User: What is the starting design, and how does it sit on its target?
Target sequence: MRQSNKLSTAPGANPTWLRADGPAACVLDVSVVPGAKRSELAGLHDGALRIKLAAPPVDGKANAALEKLLAQWLDLPQRDVQLLRGQTSRRKTLRVQAAAETVQAAITARLPARGDAAMTTDQE
Starting binder: MSLADRILERLFEAIVEEIVEMRRRLSPEERRQARWALFTYLAEEFGRRARELVREARRRGDRELARELVRAYNAFRRSFARHVAKYYRLIA

The predicted pose of the binder on its target:
């Protein structure tokens, strides 16, 4: 009767950087910082997923490295991650051939978290 | 498959079982609205519990287990999408 949604979108609200594109694909928004010493997720930037990328700031090489990196992170063939938009921009959009919730969980598992420093082989 | 790998697989499965139990208490409408939260819970809770296992091993002085758990955790994270996909239908 009065009961609206209670466990709905509380802290697990839809991510700003990800939207479903049918049941087996999704669209991922990223903001790329090339020239890093190692590739890593660096949180959010302006609603997009910030990715530091260990690739030279040369459009073709950076774009290919990004597609390869995301495919590796998501355990997908490289052809299943394709740049749609932003070929010459730091803000890029990619199509991914996996369910959005699977991609969301995989990326969430890789986001920096308090205590992740303890999870390197160089700790203690 | 190492002991640490088995520990982390069982941890992941235990969290999936918890999520299935949580879903049973929800209406169909609530299940649809909670989907993103349930997948977020899976990823965050796995990380939190894995980190606690490493801390516990270190507190006990079991440096070898702690090292193996860190290795297994990082390997599990590299394949996290595959692990989630295996149970997708139970959560979605």
């Amino acid at each position: 009767m009065r009961q609206s949604n209670k466990l709905s979108t509380a802290p697990g609200a839809n991510p700003t950087w990800l939207r479903a594109d049918g049941p087996a694909a999704c669209v991922l928004d990223v903001s790329v910082v090339p020239g890093a010493k190692r590739s890593e997720l660096a949180g959010l930037h302006d609603g997009a997923l910030r990715i530091k990328l260990a690739a030279p700031p040369v459009d073709g090489k950076a774009n290919a490295a990004l597609e390869k990196l995301l495919a590796q992170w998501l355990d997908l063939p490289q052809r299943d991650v394709q740049l749609l938009r932003g070929q010459t921009s730091r803000r890029k959009t990619l199509r991914v051939q996996a369910a959005a919730e699977t991609v969301q969980a995989a990326i969430t598992a890789r986001l920096p978290a308090r205590g992740d420093a303890a999870m390197t082989t160089d700790q203690e | 498959m190492s002991l640490a790998d088995r520990i982390l697989e069982r941890l992941f499965e235990a969290i999936v079982e918890e999520i299935v139990e949580m879903r049973r208490r929800l209406s169909p409408e609530e299940r649809r609205q909670a989907r993103w939260a349930l997948f977020t819970y899976l990823a965050e809770e796995f990380g939190r519990r894995a980190r606690e296992l490493v801390r516990e091993a270190r507190r006990r002085g079991d440096r070898e287990l702690a090292r193996e758990l860190v290795r297994a955790y990082n390997a599990f994270r590299r394949s996290f999408a595959r692990h989630v996909a295996k149970y997708y239908r139970l959560i979605a």

Advisor: It is a 92-residue helical minibinder against the UPF0235 protein BurJ1DRAFT_4417 from Burkholderiales. All structures and binding outcomes here come from computation, not experiment.

The binder's second and third helices lie against the target helix running from A100 to R110. Binder F39, A43, F80 and V84 surround target A105, while binder W36 rests against target N14, P15, L18, A100 and Q104. Farther along, binder R51, V54, V70 and Y73 gather around target M119. Salt bridges join binder R35, R51 and R82 to target E101, D116 and D75, respectively.

Every swap changes a binder residue, and each mutant is compared with the reference, the best design so far.

User: What does A34F + W36V + R51W + A81H do?

Advisor: Predicted affinity falls sharply, and the mutant has no reliable pose. In the reference, binder A34 has no steady contact, but W36 covers a broad patch, R51 pairs with target D116, and A81 sits against target L74. Valine may underfill the patch, tryptophan cannot form the salt bridge, and histidine may crowd L74. No single swap can be blamed.

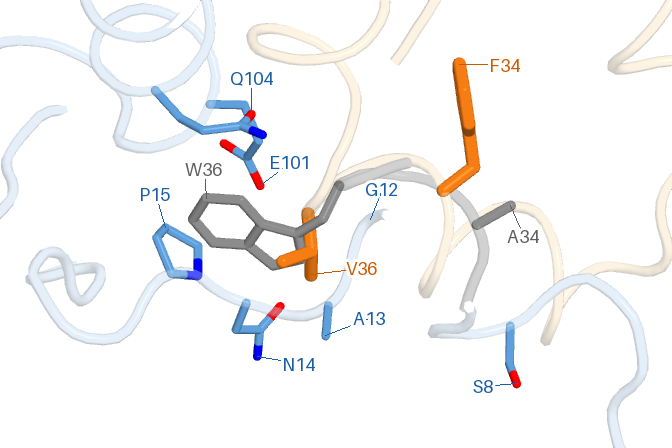
W36V and A34F overlaid on the reference pose near target G12, N14, P15 and Q104, with old side chains gray, new ones orange and target residues blue. Throughout, dashed lines are the polar contacts of just the one model drawn; a bond that most other predictions lack is treated as absent in the text.

User: How about L26F + A37V + V84I + Y88R?

Advisor: The modelled interface deteriorates severely, leaving the binder's placement uncertain. Binder L26 and A37 have little or no contact in the reference. However, V84 meets target T102 and A105, and Y88 lies against target A99 and hydrogen-bonds to E101. Extra bulk or the lost ring could upset that fit, though the swaps are not separated.

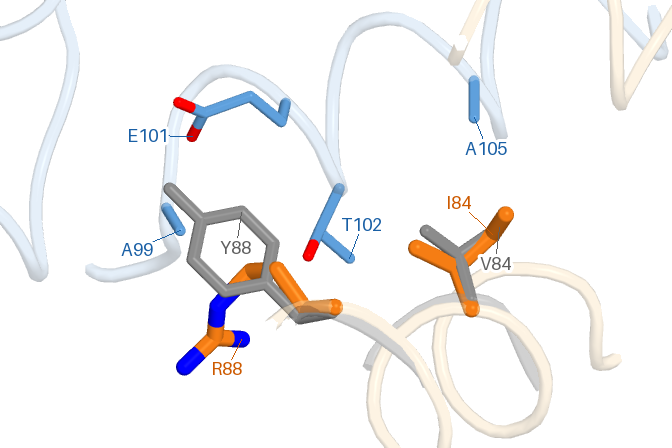
Y88R and V84I beside target A99, E101, T102 and A105.

User: And E29V + F39R + A43R + Y88D?

Advisor: This is predicted to be highly damaging, with no dependable pose. Binder E29 has no steady contact, but F39 and A43 lie against the target helix around A105. Two long, charged arginines may not fit that largely nonpolar face, and aspartate at binder position 88 could repel target E101.

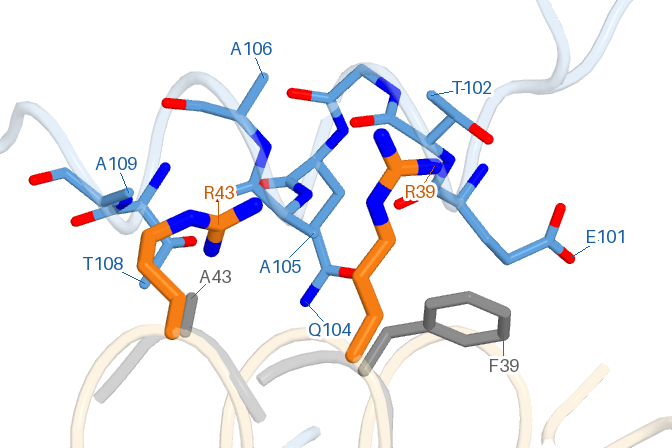
A43R and F39R overlaid on the reference pose, along target E101, A105, T108 and A109.

User: What happens with E44L?

Advisor: Predicted affinity rises. Position 44, in the binder's second helix, touches target T108 with either side chain. Leucine probably suits the threonine's methyl group better and spares the cost of partly burying a charge. Elsewhere, binder R58 gains contact with target A118, while W36 loses a backbone hydrogen bond to target Q104 and F39 loses target A105. This mutant becomes the reference.

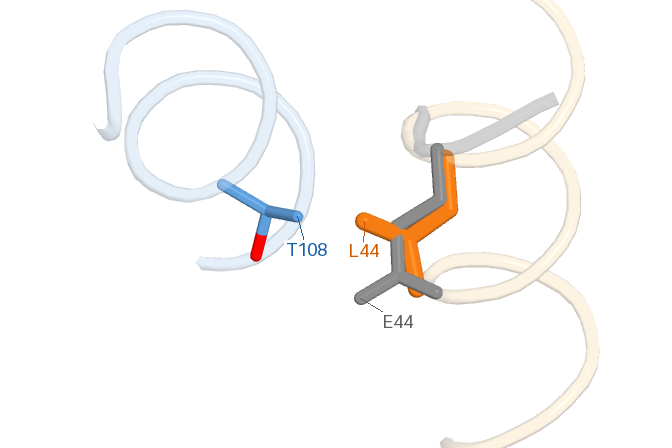
E44L next to target T108.

User: What about N74K?

Advisor: The predicted effect is positive, so K74 is carried forward alongside L44. In the binder's third helix, N74 hydrogen-bonds to the backbone of target M119, whereas lysine only grazes that residue. Binder R77 also trades its hydrogen bonds to the target A109 and R110 backbone for side-chain contact with A109, and its charge comes near R110. Binder Y88 gains packing against target E101. These shifts do not clearly explain the gain.

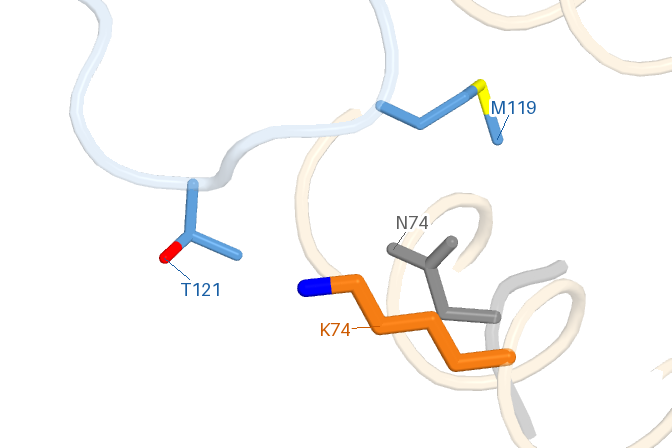
N74K near target M119 and T121.

User: How does G47E fare?

Advisor: Predicted affinity falls steeply. G47, in the binder's second helix, has no steady contact, but glutamate puts a negative charge close to target D116. Binder R51 loses its salt bridge to that aspartate, though it picks up contact with target A118. Repulsion and the broken pair probably account for the drop.

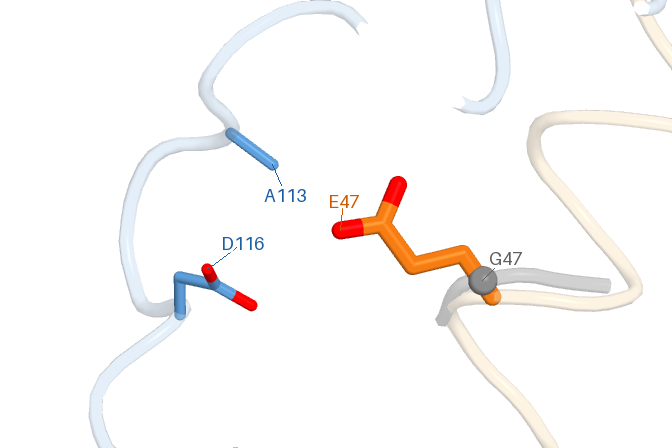
G47E with target A113 and D116.

User: Does V20A change anything?

Advisor: It is predicted to be tolerated, with essentially no change. Neither valine nor alanine at this position in the binder's first helix makes steady target contact. Binder W36 gains a contact with target G12 without evident benefit, and the reference stays.

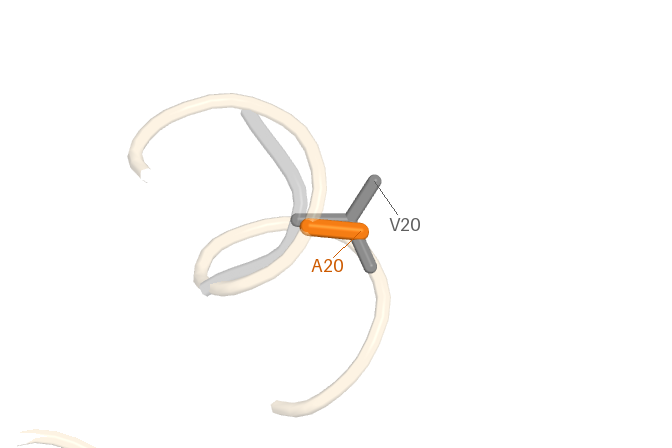
V20A, with no target residue close enough to be drawn.

User: And R55K?

Advisor: Predicted affinity holds level. Arginine, in the binder's second helix, brushes target G115 and A118, while lysine settles against A118. Binder K74 also reaches target E124, and R77 moves away from the charge of target R110. Either basic side chain appears to serve at this edge, and R55 is kept.

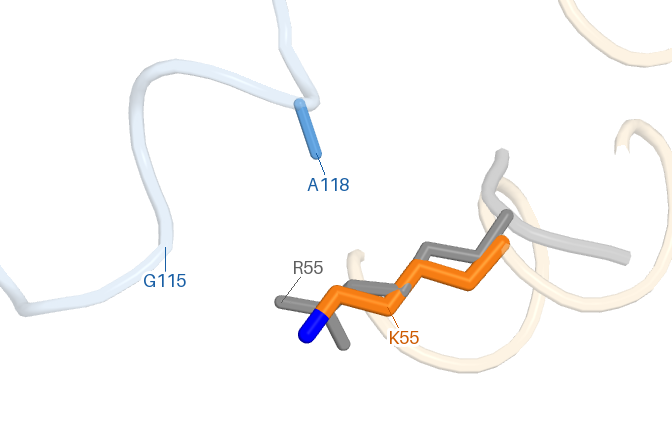
R55K beside target G115 and A118.

User: What does L38V + F39D + A43P + R58Y do?

Advisor: The predicted effect is strongly negative, and no trustworthy pose emerges. Binder L38 has no steady contact, but F39 touches target E101, which aspartate could repel. Proline may distort the binder's helix just where A43 meets target A105, T108 and A109. Replacing R58 also puts its hydrogen bonds to the target A118 and T120 backbone at risk. Any of these could contribute.

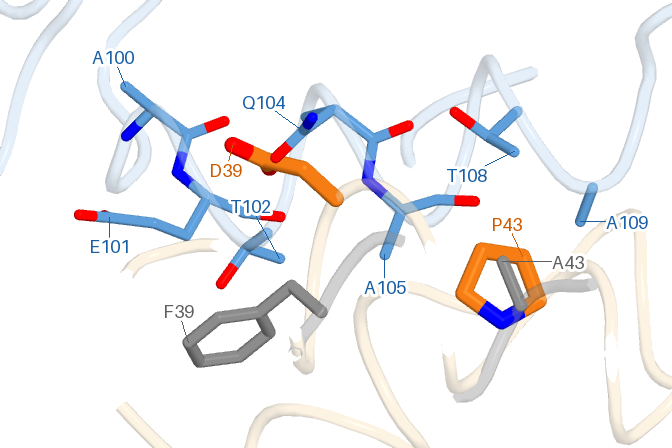
A43P and F39D overlaid on the reference pose, facing target E101, A105, T108 and A109.

User: What about R63K?

Advisor: The modelled interface is about the same, so the reference stands. Neither side chain at this third-helix position contacts the target steadily, and the positive charge is preserved.

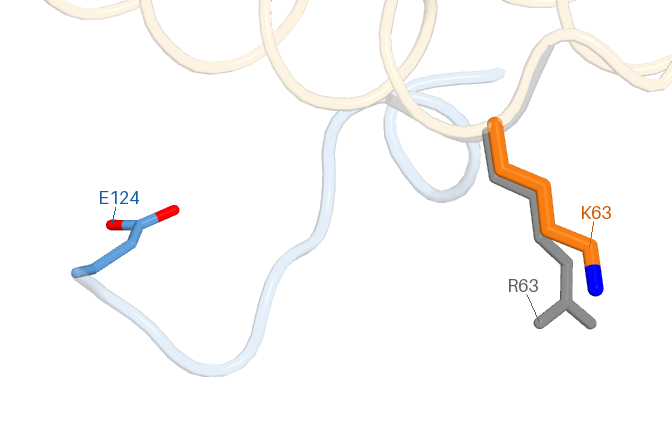
R63K with target E124.

User: How does A34Y + W36F + F39A + Y88L turn out?

Advisor: The modelled interface improves greatly, and all four swaps enter the reference. Binder Y34 lightly touches target G12, where alanine had no steady contact. F36 keeps tryptophan's contacts with target N14, P15, L18, A100 and Q104, but gives up the N14 hydrogen bond and the E101 contact. A39 touches target Q104 as well as E101. L88 retains target A99 while losing tyrosine's interactions with E101.

Elsewhere, binder A92 meets target E101, R78 gains a backbone hydrogen bond with target R110, and R77 moves off that like-charged residue. Three smaller side chains may let the helices seat better, but the credit belongs to the set.

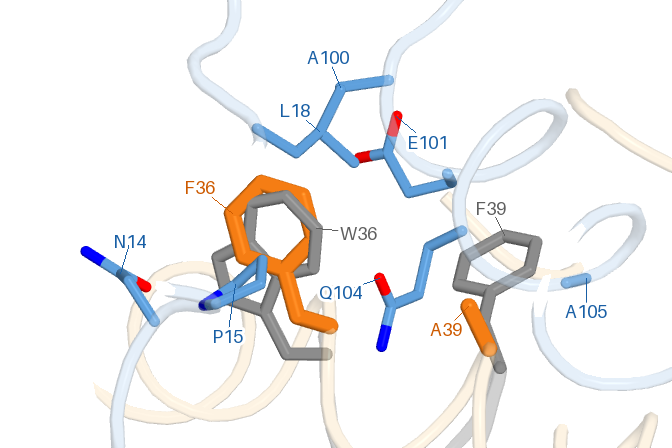
W36F and F39A among target N14, P15, L18, A100, E101 and Q104.

User: What does R67H do?

Advisor: The predicted effect is neutral. In the binder's third helix, arginine skims target E124, while histidine rests against target T121. Exchanging one peripheral contact for another seems to matter little, and R67 stays.

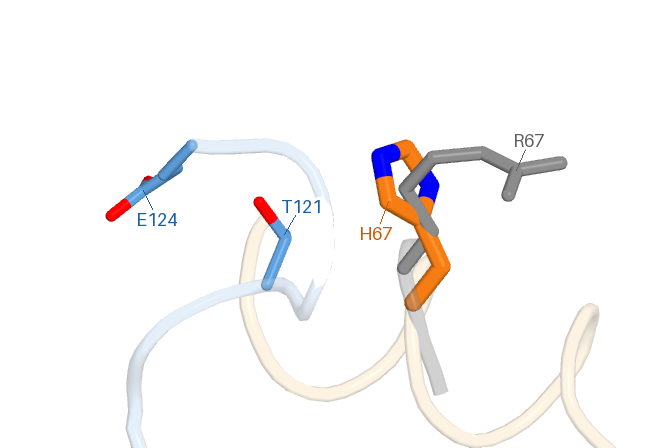
R67H near target T121 and E124.

User: And L38F?

Advisor: Predicted affinity falls, so L38 is retained. Neither residue makes steady target contact from this spot in the binder's second helix, so the contacts do not explain the loss. The larger ring might disturb the binder's own packing.

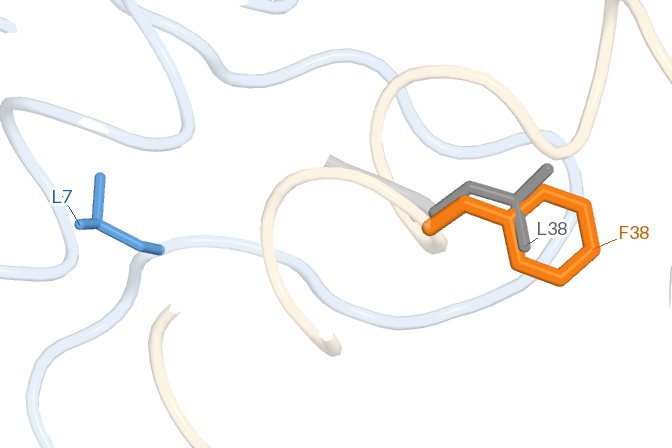
L38F with target L7.

User: What happens with Y34L?

Advisor: This swap is predicted to be damaging. Binder Y34 just reaches G12 in a target loop, and leucine loses that touch. The longer aromatic side chain may help at this edge, although so light a contact is thin evidence for the cause. Tyrosine stays.

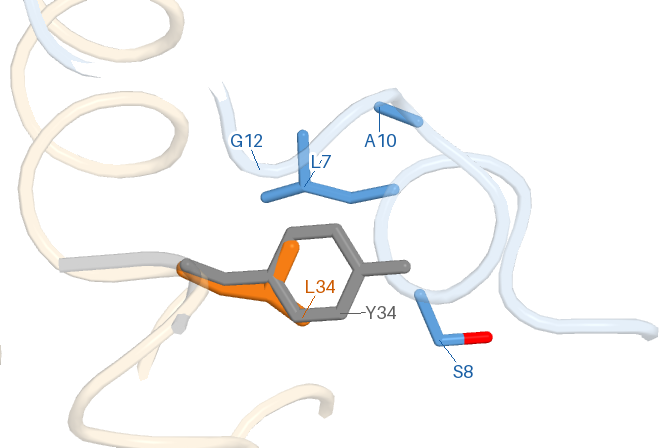
Y34L near target L7, S8, A10 and G12.

User: How about Y34L + F36Y + L38M + A39F?

Advisor: The modelled interface deteriorates markedly. Binder L34 again misses target G12, and position 38 still has no steady contact. Y36 keeps only target P15 and Q104, losing N14, L18 and A100, while F39 touches target E101 but not Q104. Binder R78, A81 and L88 also lose their links to target R110, L74 and A99, respectively.

The added hydroxyl and restored ring may shift the binder out of its seat. Y34L is unfavorable alone, however, and earlier references accommodate F39, so the blame cannot be pinned on one swap.

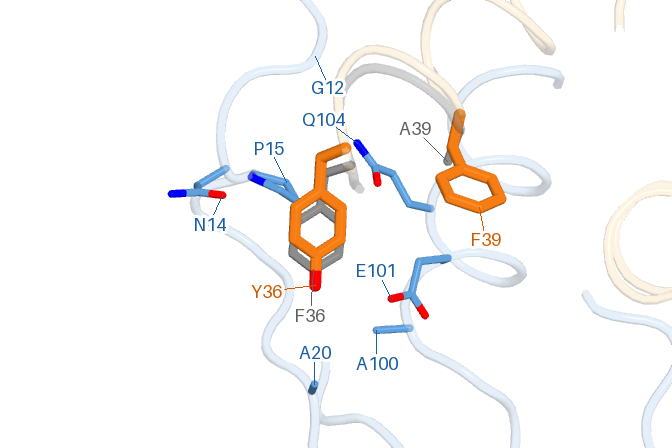
F36Y and A39F beside target N14, P15, A100, E101 and Q104.

User: And Y41D + R78E + A81V + V84L?

Advisor: Predicted affinity falls a long way, with no credible pose. In the reference, binder Y41 lies against target K6, R78 has a backbone hydrogen bond with target R110, A81 meets target L74, and V84 meets target T102 and A105. Enlarging the latter two side chains may overfill a snug surface, though the two new negative charges could also matter.

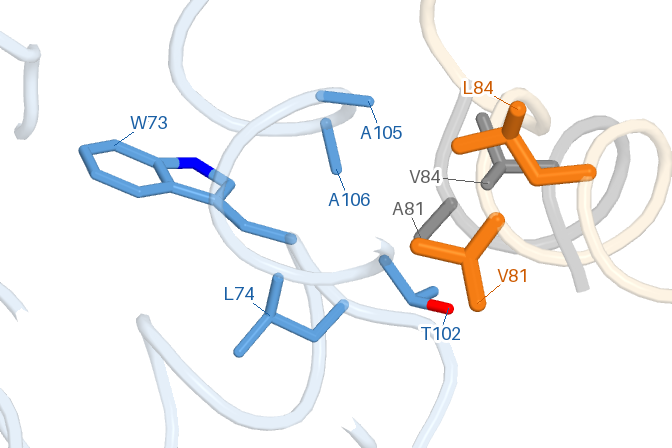
A81V and V84L facing target W73, L74, T102, A105 and A106.

User: Which design comes out best overall?

Advisor: The one carrying A34Y + W36F + F39A + E44L + N74K + Y88L. Its modelled interface is confident and far better than the starting one.

Final binder: MSLADRILERLFEAIVEEIVEMRRRLSPEERRQYRFALATYLALEFGRRARELVREARRRGDRELARELVRAYKAFRRSFARHVAKYLRLIA

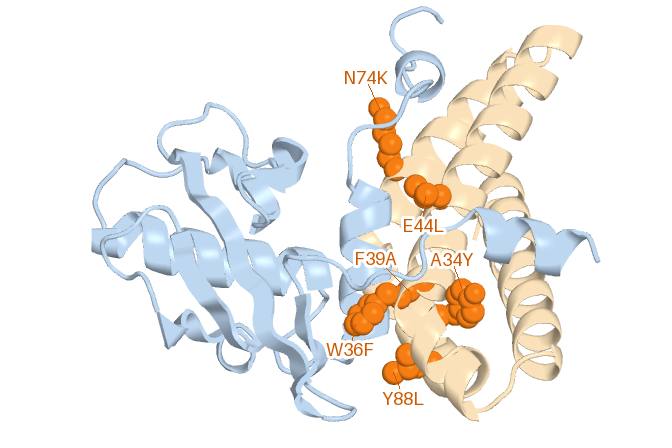
The whole final complex, with the target pale blue, the binder pale orange and side chains that differ from the start as orange spheres.

User: So what does this target want from a binder?

Advisor: The predictions favor a close, mostly nonpolar fit along the target helix from A100 to R110. On the binder, that means small residues at 39 and 43, leucine at 44 against target T108, and F80 and V84 around target A105, with A81 against target L74 and L88 against target A99. Binder F36 covers the target patch around P15 and L18, and tyrosine is preferred over leucine at 34. Support for F36, A39 and L88 comes from swaps made together.

Around that core, the favored design keeps binder R35, R51 and R82 paired with target E101, D116 and D75, and binder E45 with target K6. Binder T40 hydrogen-bonds to target Q104, and V54, V70 and Y73 enclose target M119. Lysine is preferred over asparagine at binder 74 for unclear reasons, while positions 20, 55, 63 and 67 accept the swaps tried.

The predictions argue against glutamate at binder 47, near target D116, and phenylalanine at 38. With less certainty, since these swaps come only in groups, they also disfavor charges at 39, 43 and 88, proline at 43, valine or tyrosine at 36, and added bulk at 81 and 84.